Q: The target is the Acinetobacter transcriptional regulator TetR C-terminal Proteobacteria type domain-containing protein.

Target sequence: MCQRALSIIYLPEAMKLDRVLFELAAEQSPLTQQFFDASHSRMGNVWCGFFEQAITLNFIQADDPLKQTELIVALMLGTRHHKVLLGLDSVPTTVEIEQMIEQAIELFLLKYQPKF

Starting nanobody, numbered sequentially: QVQLQESGGGLVQAGGSLRLSCTASGRTSRILAMGWFRQAPGKDREFVAAINWRGGGTDNAGSVKGRFTISRDNAKNTVYLQMNSLKPEDTAVYYCAALRLTISGGPGLHIYWGQGTQVTVSS

Backbone model:
């Protein structure tokens, strides 16, 4: 799940879409929300569904699944994603992606692993 | 990638006992937690008990506290649910689930489910 998400985010077409979204936002275009919803909300729903299930199973501590989604995504992307979009850093290799995801999950679980 | 197999279900009289087993096979490294859940006809699946794989700490649903005990055998990758003082309302399909950290083939968190085992408690 996480490696596919990061692999998709760094595809050339996905990065072009992200750059278009920033351009639309800078122009205060009413299309910004429409394009964001078309490209991002499905993945967000998958993550929220996973966290809802994990909470119900008592495998992770309860919290707002949207906040949990926002946290894991922020941890996976770090500052690298912004720099790549600006052309200031290279797309991460497969090994780098795996390391970034492993660290993000480790950090997420420091906060949310079950207390028992 | 991980297969969970439950066993130990069956028919038992109220007040009786059963012991369920769930064995994980396949890629079983980095299992973080395992647990038992149940679903009665026409009802939602509900939490019964879970065990944290590293520390061995456990948690039970209030409705089964004092009657059910979850335990594990790490050498066999097996979790157990000892069910005592069974009541007709304990009748359900019991499912095993596991949370696993995956690294290769798409790092992330995954939940795996067993096929379920029927427990029927007659009055």
């Amino acid at each position: 799940m996480c490696q596919r998400a990061l692999s998709i985010i760094y595809l050339p077409e996905a990065m072009k879409l992200d750059r278009v979204l920033f351009e639309l936002a800078a122009e205060q275009s009413p299309l910004t929300q429409q394009f964001f919803d078309a490209s991002h909300s499905r993945m967000g729903n998958v993550w929220c569904g996973f966290f809802e299930q994990a909470i119900t199973l008592n495998f992770i501590q309860a919290d707002d699944p949207l906040k949990q989604t926002e946290l894991i995504v922020a941890l996976m992307l770090g500052t690298r994603h912004h720099k790549v979009l600006l052309g200031l850093d290279s797309v991460p290799t497969t090994v780098e992606i795996e390391q970034m995801i492993e660290q993000a999950i480790e950090l997420f679980l420091l906060k949310y692993q079950p207390k028992f | 990638q991980v297969q969970l197999q439950e066993s130990g279900g069956g028919l038992v009289q109220a007040g009786g006992s059963l012991r369920l087993s769930c064995t994980a096979s396949g890629r079983t490294s980095r299992i973080l937690a395992m647990g038992w859940f149940r679903q009665a006809p026409g009802k939602d699946r509900e939490f019964v008990a879970a065990i944290n794989w590293r520390g061995g700490g456990t948690d039970n649903a209030g409705s089964v506290k004092g009657r059910f005990t979850i335990s594990r055998d790490n050498a066999k990758n097996t979790v157990y649910l000892q069910m005592n003082s069974l009541k007709p309302e304990d009748t359900a399909v019991y499912y095993c689930a596991a949370l696993r950290l995956t690294i290769s083939g798409g790092p992330g968190l995954h939940i795996y489910w067993g096929q379920g085992t029927q427990v029927t408690v007659s009055s």

A: All structures and binding outcomes here are computed predictions, not measurements.

Q: In the binder's CDR3, I103 rests against target E102, while H110 grazes target M1 and F50. Does I103F with H110Q disrupt the predicted association?

A: Yes, it is predicted to weaken, so the starting design remains the baseline. The variant has no reliable pose to explain why.

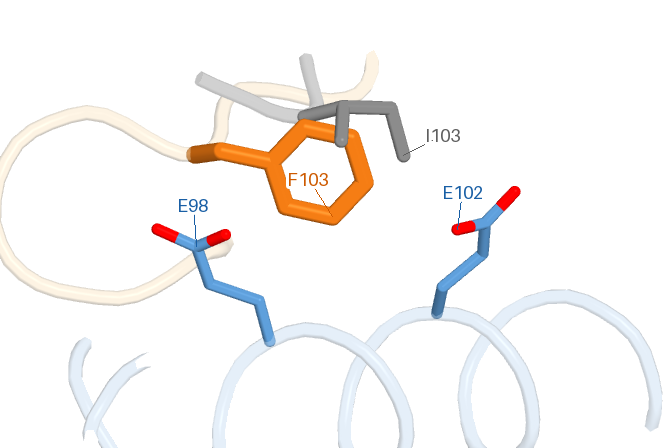
I103F near target E98 and E102, with the old side chain gray, the new one orange and target residues blue. Throughout, dashed lines are the polar contacts of just the one model drawn; the text goes by what most predictions agree on, which may be fewer bonds.

Q: Binder M34 in CDR1 brushes target F59, and the backbone of G106 in CDR3 hydrogen-bonds to target Q3. What's the verdict on M34A with G106M?

A: Favorable: stronger predicted binding, making this the baseline. A34 still brushes F59, and M106 only skims target Q3 and R4. Binder N52 gains a hydrogen bond to the target's P114 backbone, while binder I111 eases off F59. These shifts don't reveal which substitution helps.

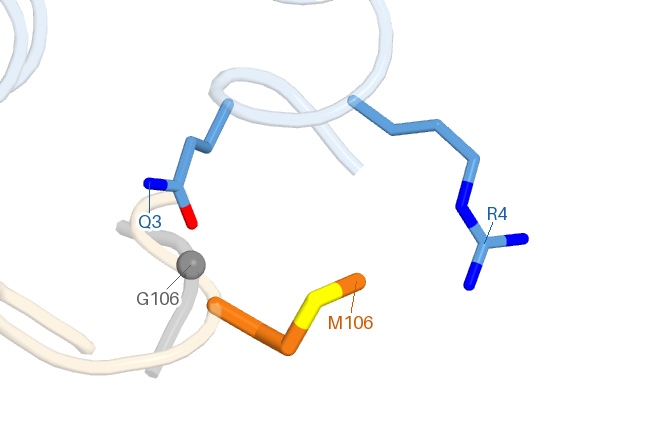
G106M beside target Q3 and R4.

Q: Binder G35 in CDR1 lightly touches target F59. Should G35F bind worse than the baseline?

A: Yes, far worse in the prediction, and it is dropped. No dependable pose emerges, but a large ring probably cannot fit where glycine leaves room for F59.

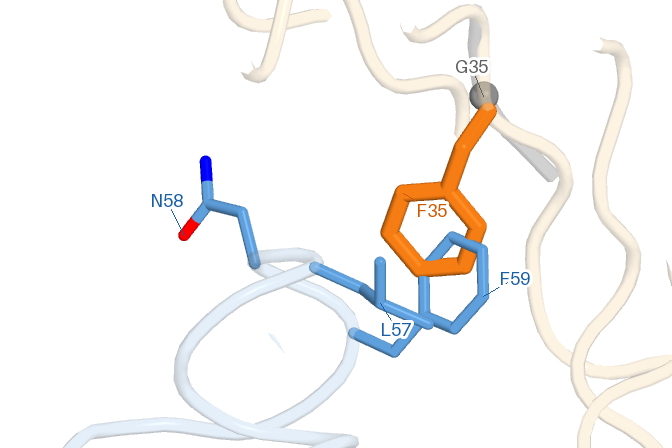
G35F overlaid on the earlier pose, with target L57, N58 and F59.

Q: Binder L32 in CDR1 leans on target L109. Does L32Y weaken or strengthen the modelled grip?

A: It strengthens the modelled grip and joins the baseline. Y32 lies against target I105, E106 and L109 and hydrogen-bonds to E106. Tyrosine likely suits this helix by offering a ring to the nonpolar residues and a hydroxyl to the glutamate.

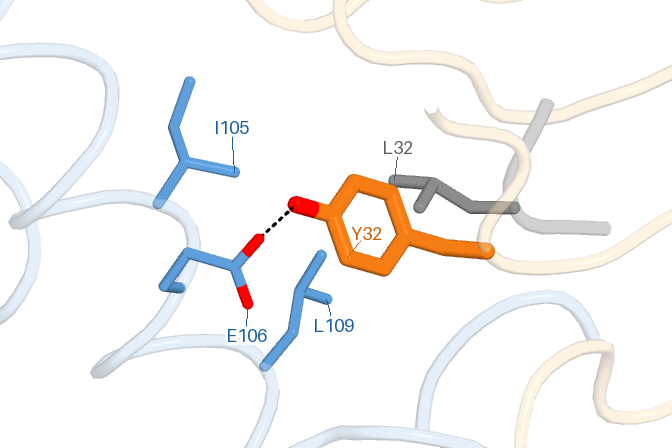
L32Y with target I105, E106 and L109.

Q: Binder P107 in CDR3 contacts target Q3 and E98, sharing a backbone hydrogen bond with Q3. Does P107L disrupt association?

A: No, predicted association is about the same, and the baseline keeps proline. Leucine settles instead on target V46, W47 and F50, a hydrophobic gain that may simply offset the contacts given up.

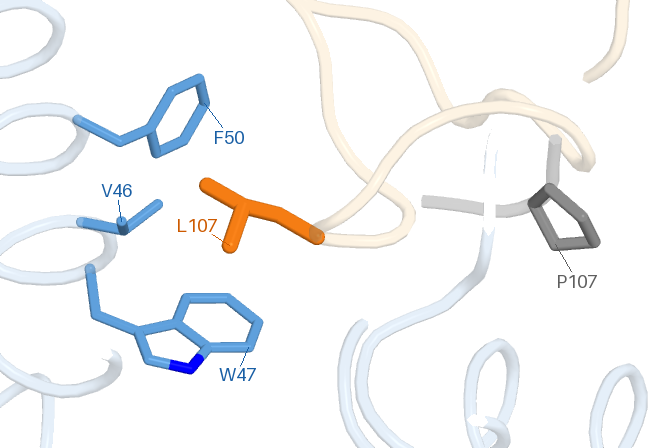
P107L with target V46, W47 and F50, the old binder overlaid on the new pose.

Q: In CDR3, A98 grazes target F59, and I111 sits against target F50, Q53, A54 and L57. What's the verdict on A98V with I111P?

A: Unfavorable: much weaker predicted binding, so neither is kept. No pose is trustworthy. Proline might distort the loop's base and sacrifice isoleucine's packing, or valine might crowd its neighbors.

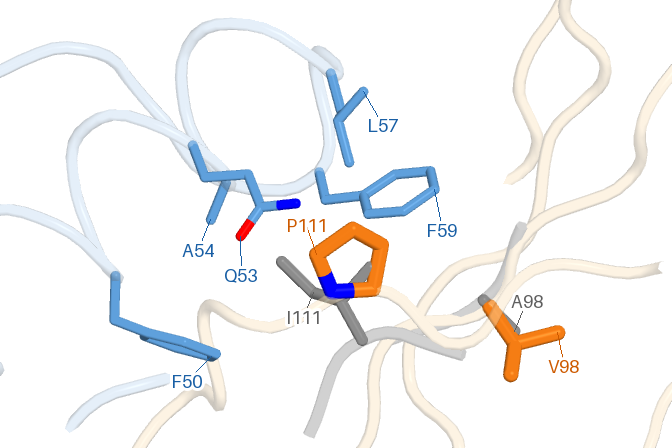
A98V and I111P overlaid on the earlier pose, with target F50, Q53, A54, L57 and F59.

Q: Binder A33 in CDR1 meets target F59, while R54 in CDR2 skims target E106, L110 and Q113. Should A33V with R54I bind worse?

A: No, it should bind about as well, and the baseline stands. V33 adds target P114, I54 skims only Q113, and binder N52 hydrogen-bonds to Q113. Binder Y32 loses E106, however, so gains and losses may cancel.

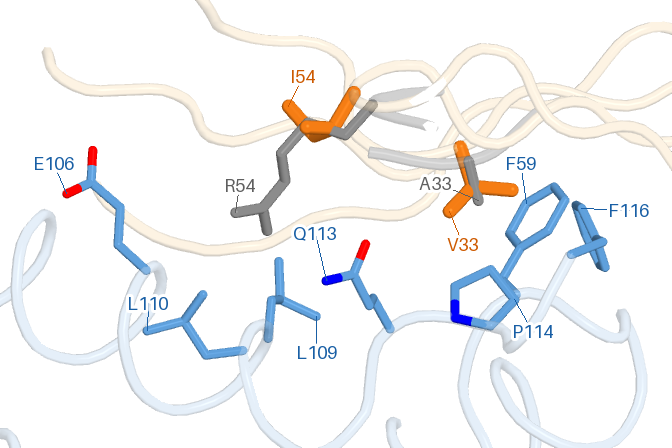
A33V and R54I with target F59, E106, Q113 and P114.

Q: Binder I103 now has no stable contact, and P107 still meets target Q3 and E98. Does I103S with P107L weaken or strengthen the predicted grip?

A: It strengthens the predicted grip, and both enter the baseline. L107 covers target V46, W47 and F50. The backbones of binder T102, S103 and G105 hydrogen-bond to target R4, and binder M106 pairs backbones with target A5. Since P107L alone makes little difference, serine appears to matter, perhaps letting the loop settle against R4 while leucine anchors it.

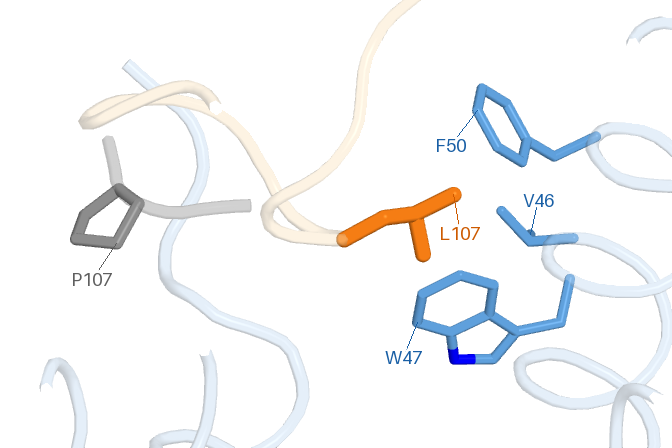
P107L beside target V46, W47 and F50, the old binder superposed on the new pose.

Q: Binder S104 brushes target R4, and L107 covers that hydrophobic patch. Does S104F with L107Y disrupt association?

A: Yes, predicted association suffers, so the baseline holds. F104 finds no lasting partner, Y107 shifts to target Q3 and E98, and binder Y32 and T102 lose their hydrogen bonds to the target. Tyrosine may be too large or polar for leucine's spot.

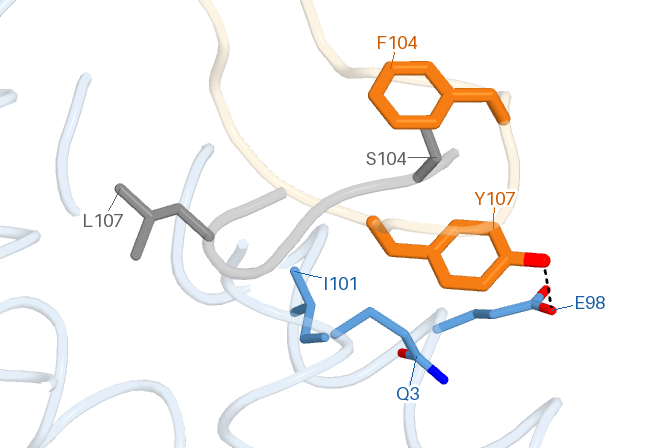
S104F and L107Y with target Q3, E98 and I101, the old binder overlaid on the new pose.

Q: Binder M106 pairs backbones with target A5 and touches target M43, while binder L109 contacts target F50 and I105. What's the verdict on M106F with L109Y?

A: Unfavorable: far weaker computed binding, and both are discarded. Without a credible pose, crowding by the rigid rings is only a guess.

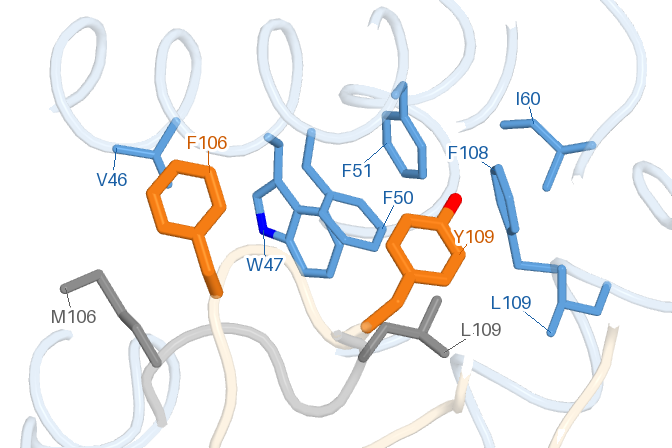
M106F and L109Y overlaid on the earlier pose, with target residues including V46, W47 and F50.

Q: With binder S104 still near target R4 and L107 on target V46, W47 and F50, should S104K with L107T bind worse?

A: Yes, it is expected to bind worse than the baseline, which stays. K104 has no steady contact, T107 retains only W47, and binder Y32 loses target I105 and E106. Threonine probably covers the patch poorly, and lysine may be repelled by R4.

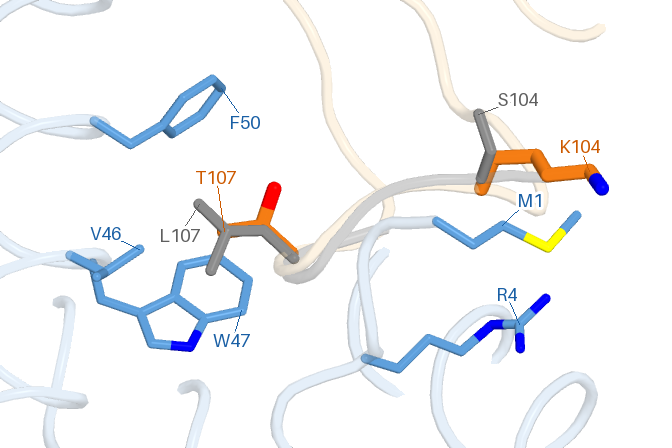
S104K and L107T with target R4, V46, W47 and F50.

Q: Binder G35 just reaches target F59, and I51 in CDR2 just reaches target F116. Does G35D with I51L weaken or strengthen the modelled grip?

A: It greatly weakens the modelled grip and is set aside. L51 remains peripheral, but D35 presses on F59, which loses contact with binder F37 and A97. Binder D59 also loses its hydrogen bond to target N58. Together with G35F, this suggests that F59 needs the space glycine leaves.

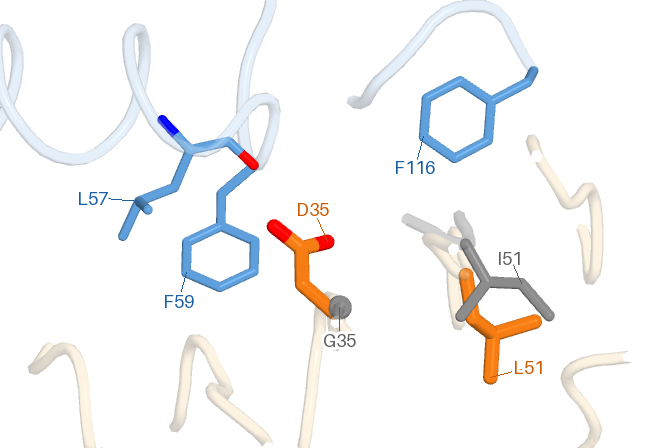
G35D and I51L with target L57, F59 and F116.

Q: Binder A33 rests on target F59, and the T102 backbone hydrogen-bonds to target R4. Does A33I with T102Q disrupt association?

A: Yes, severely in the prediction, so neither carries forward. I33 adds target P114 and F116, but Q102 lets go of R4, and binder Y32 loses target I105 and E106. Extra bulk at 33 may displace Y32, as the A33V variant also suggests, though T102Q could contribute.

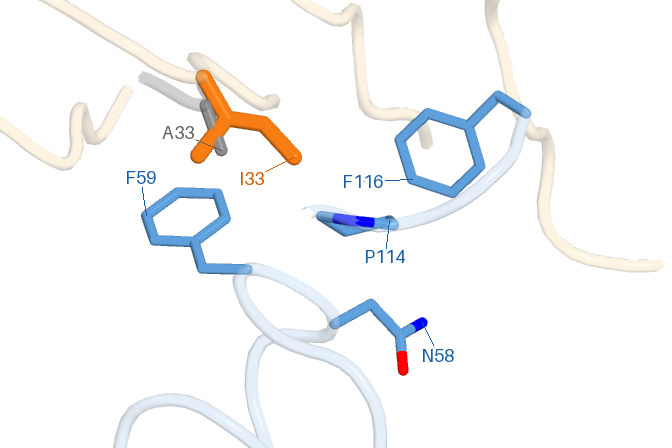
A33I with target N58, F59, P114 and F116.

Q: Binder D59 in CDR2 hydrogen-bonds to target N58 and touches target F116, while L101 in CDR3 lies against target E102 and I105. What's the verdict on D59N with L101D?

A: Unfavorable: much weaker predicted binding, leaving the baseline unchanged. N59 keeps only F116, D101 forms a salt bridge with target R4, and binder Y32 loses target E106. The new charge pair apparently cannot repay the lost packing and hydrogen bonds.

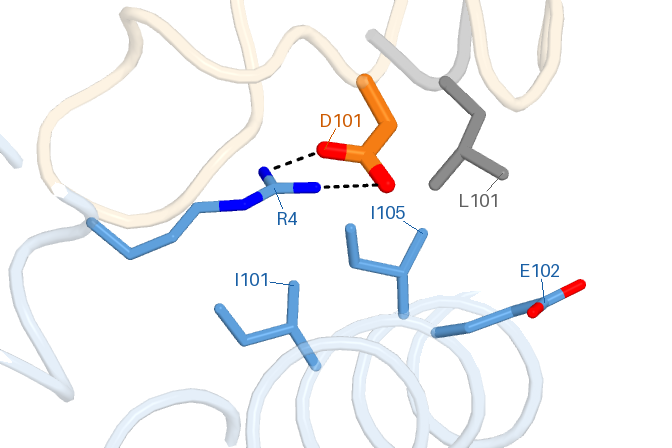
L101D with target R4, I101, E102 and I105.

Q: Binder T58 in CDR2 makes glancing contact with target F116. Should T58Q bind worse?

A: Yes, it is predicted to, so threonine stays. Q58 still hardly meets F116, but hydrogen bonds vanish from binder N52 to F116 and from binder D59 to target N58. The effect may be indirect, through a shift in CDR2.

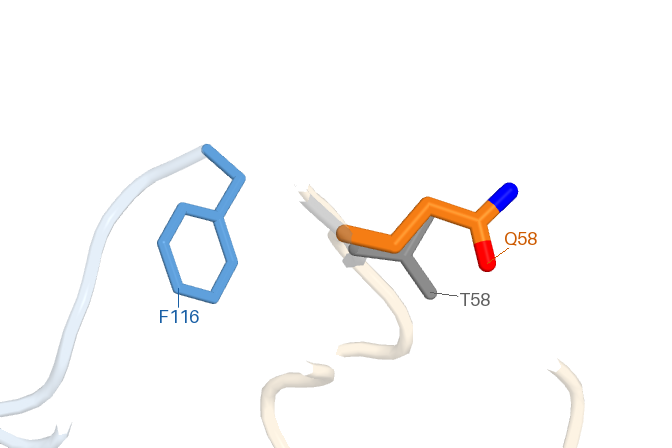
T58Q beside target F116.

Q: Binder Y32 contacts target I105, E106 and L109, hydrogen-bonding to E106, while R54 grazes target L110 and Q113. Does Y32H with R54D weaken or strengthen the predicted grip?

A: It sharply weakens the predicted grip and is not kept. D54 hydrogen-bonds to Q113, but H32 retains only L109, and binder F37, N52 and G105 also lose contacts. Histidine may be too short to replace tyrosine, though its effect isn't isolated.

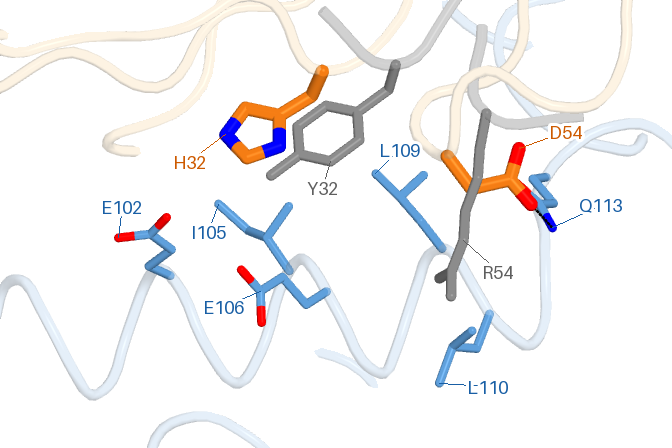
Y32H and R54D with target I105, E106, L109 and Q113.

Q: Which design is best overall?

A: The one carrying L32Y, M34A, I103S, G106M and P107L, predicted to bind far better than the start, with a confidently modelled interface.

Its sequence: QVQLQESGGGLVQAGGSLRLSCTASGRTSRIYAAGWFRQAPGKDREFVAAINWRGGGTDNAGSVKGRFTISRDNAKNTVYLQMNSLKPEDTAVYYCAALRLTSSGMLGLHIYWGQGTQVTVSS

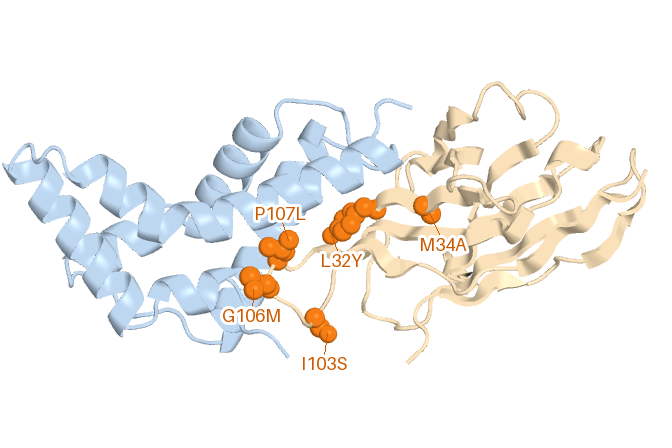
The final complex, with the target pale blue, the binder pale orange and side chains that differ from the start as orange spheres.

Q: What does this target want from a binder?

A: The predictions favor hydrophobic cover for target F50, L57 and F59, supplied by binder A33, F37, A97, L99, L109, I111 and W113, with leucine at 107 extending it to target V46 and W47.

They also favor polar contacts around that core. Binder Y32 hydrogen-bonds to target E106, which forms a salt bridge with binder R30. Binder N52 holds the target backbone at P114 and F116, and binder D59 holds target N58. CDR3, with serine at 103 and methionine at 106, offers its backbone to target R4 and A5.

The predictions argue against filling the space at binder G35 or putting glutamine at 58. Less certainly, since the substitutions come in pairs, they disfavor replacing Y32, or exchanging the aliphatic residues at 101, 107, 109 and 111 for polar residues, aromatics or proline.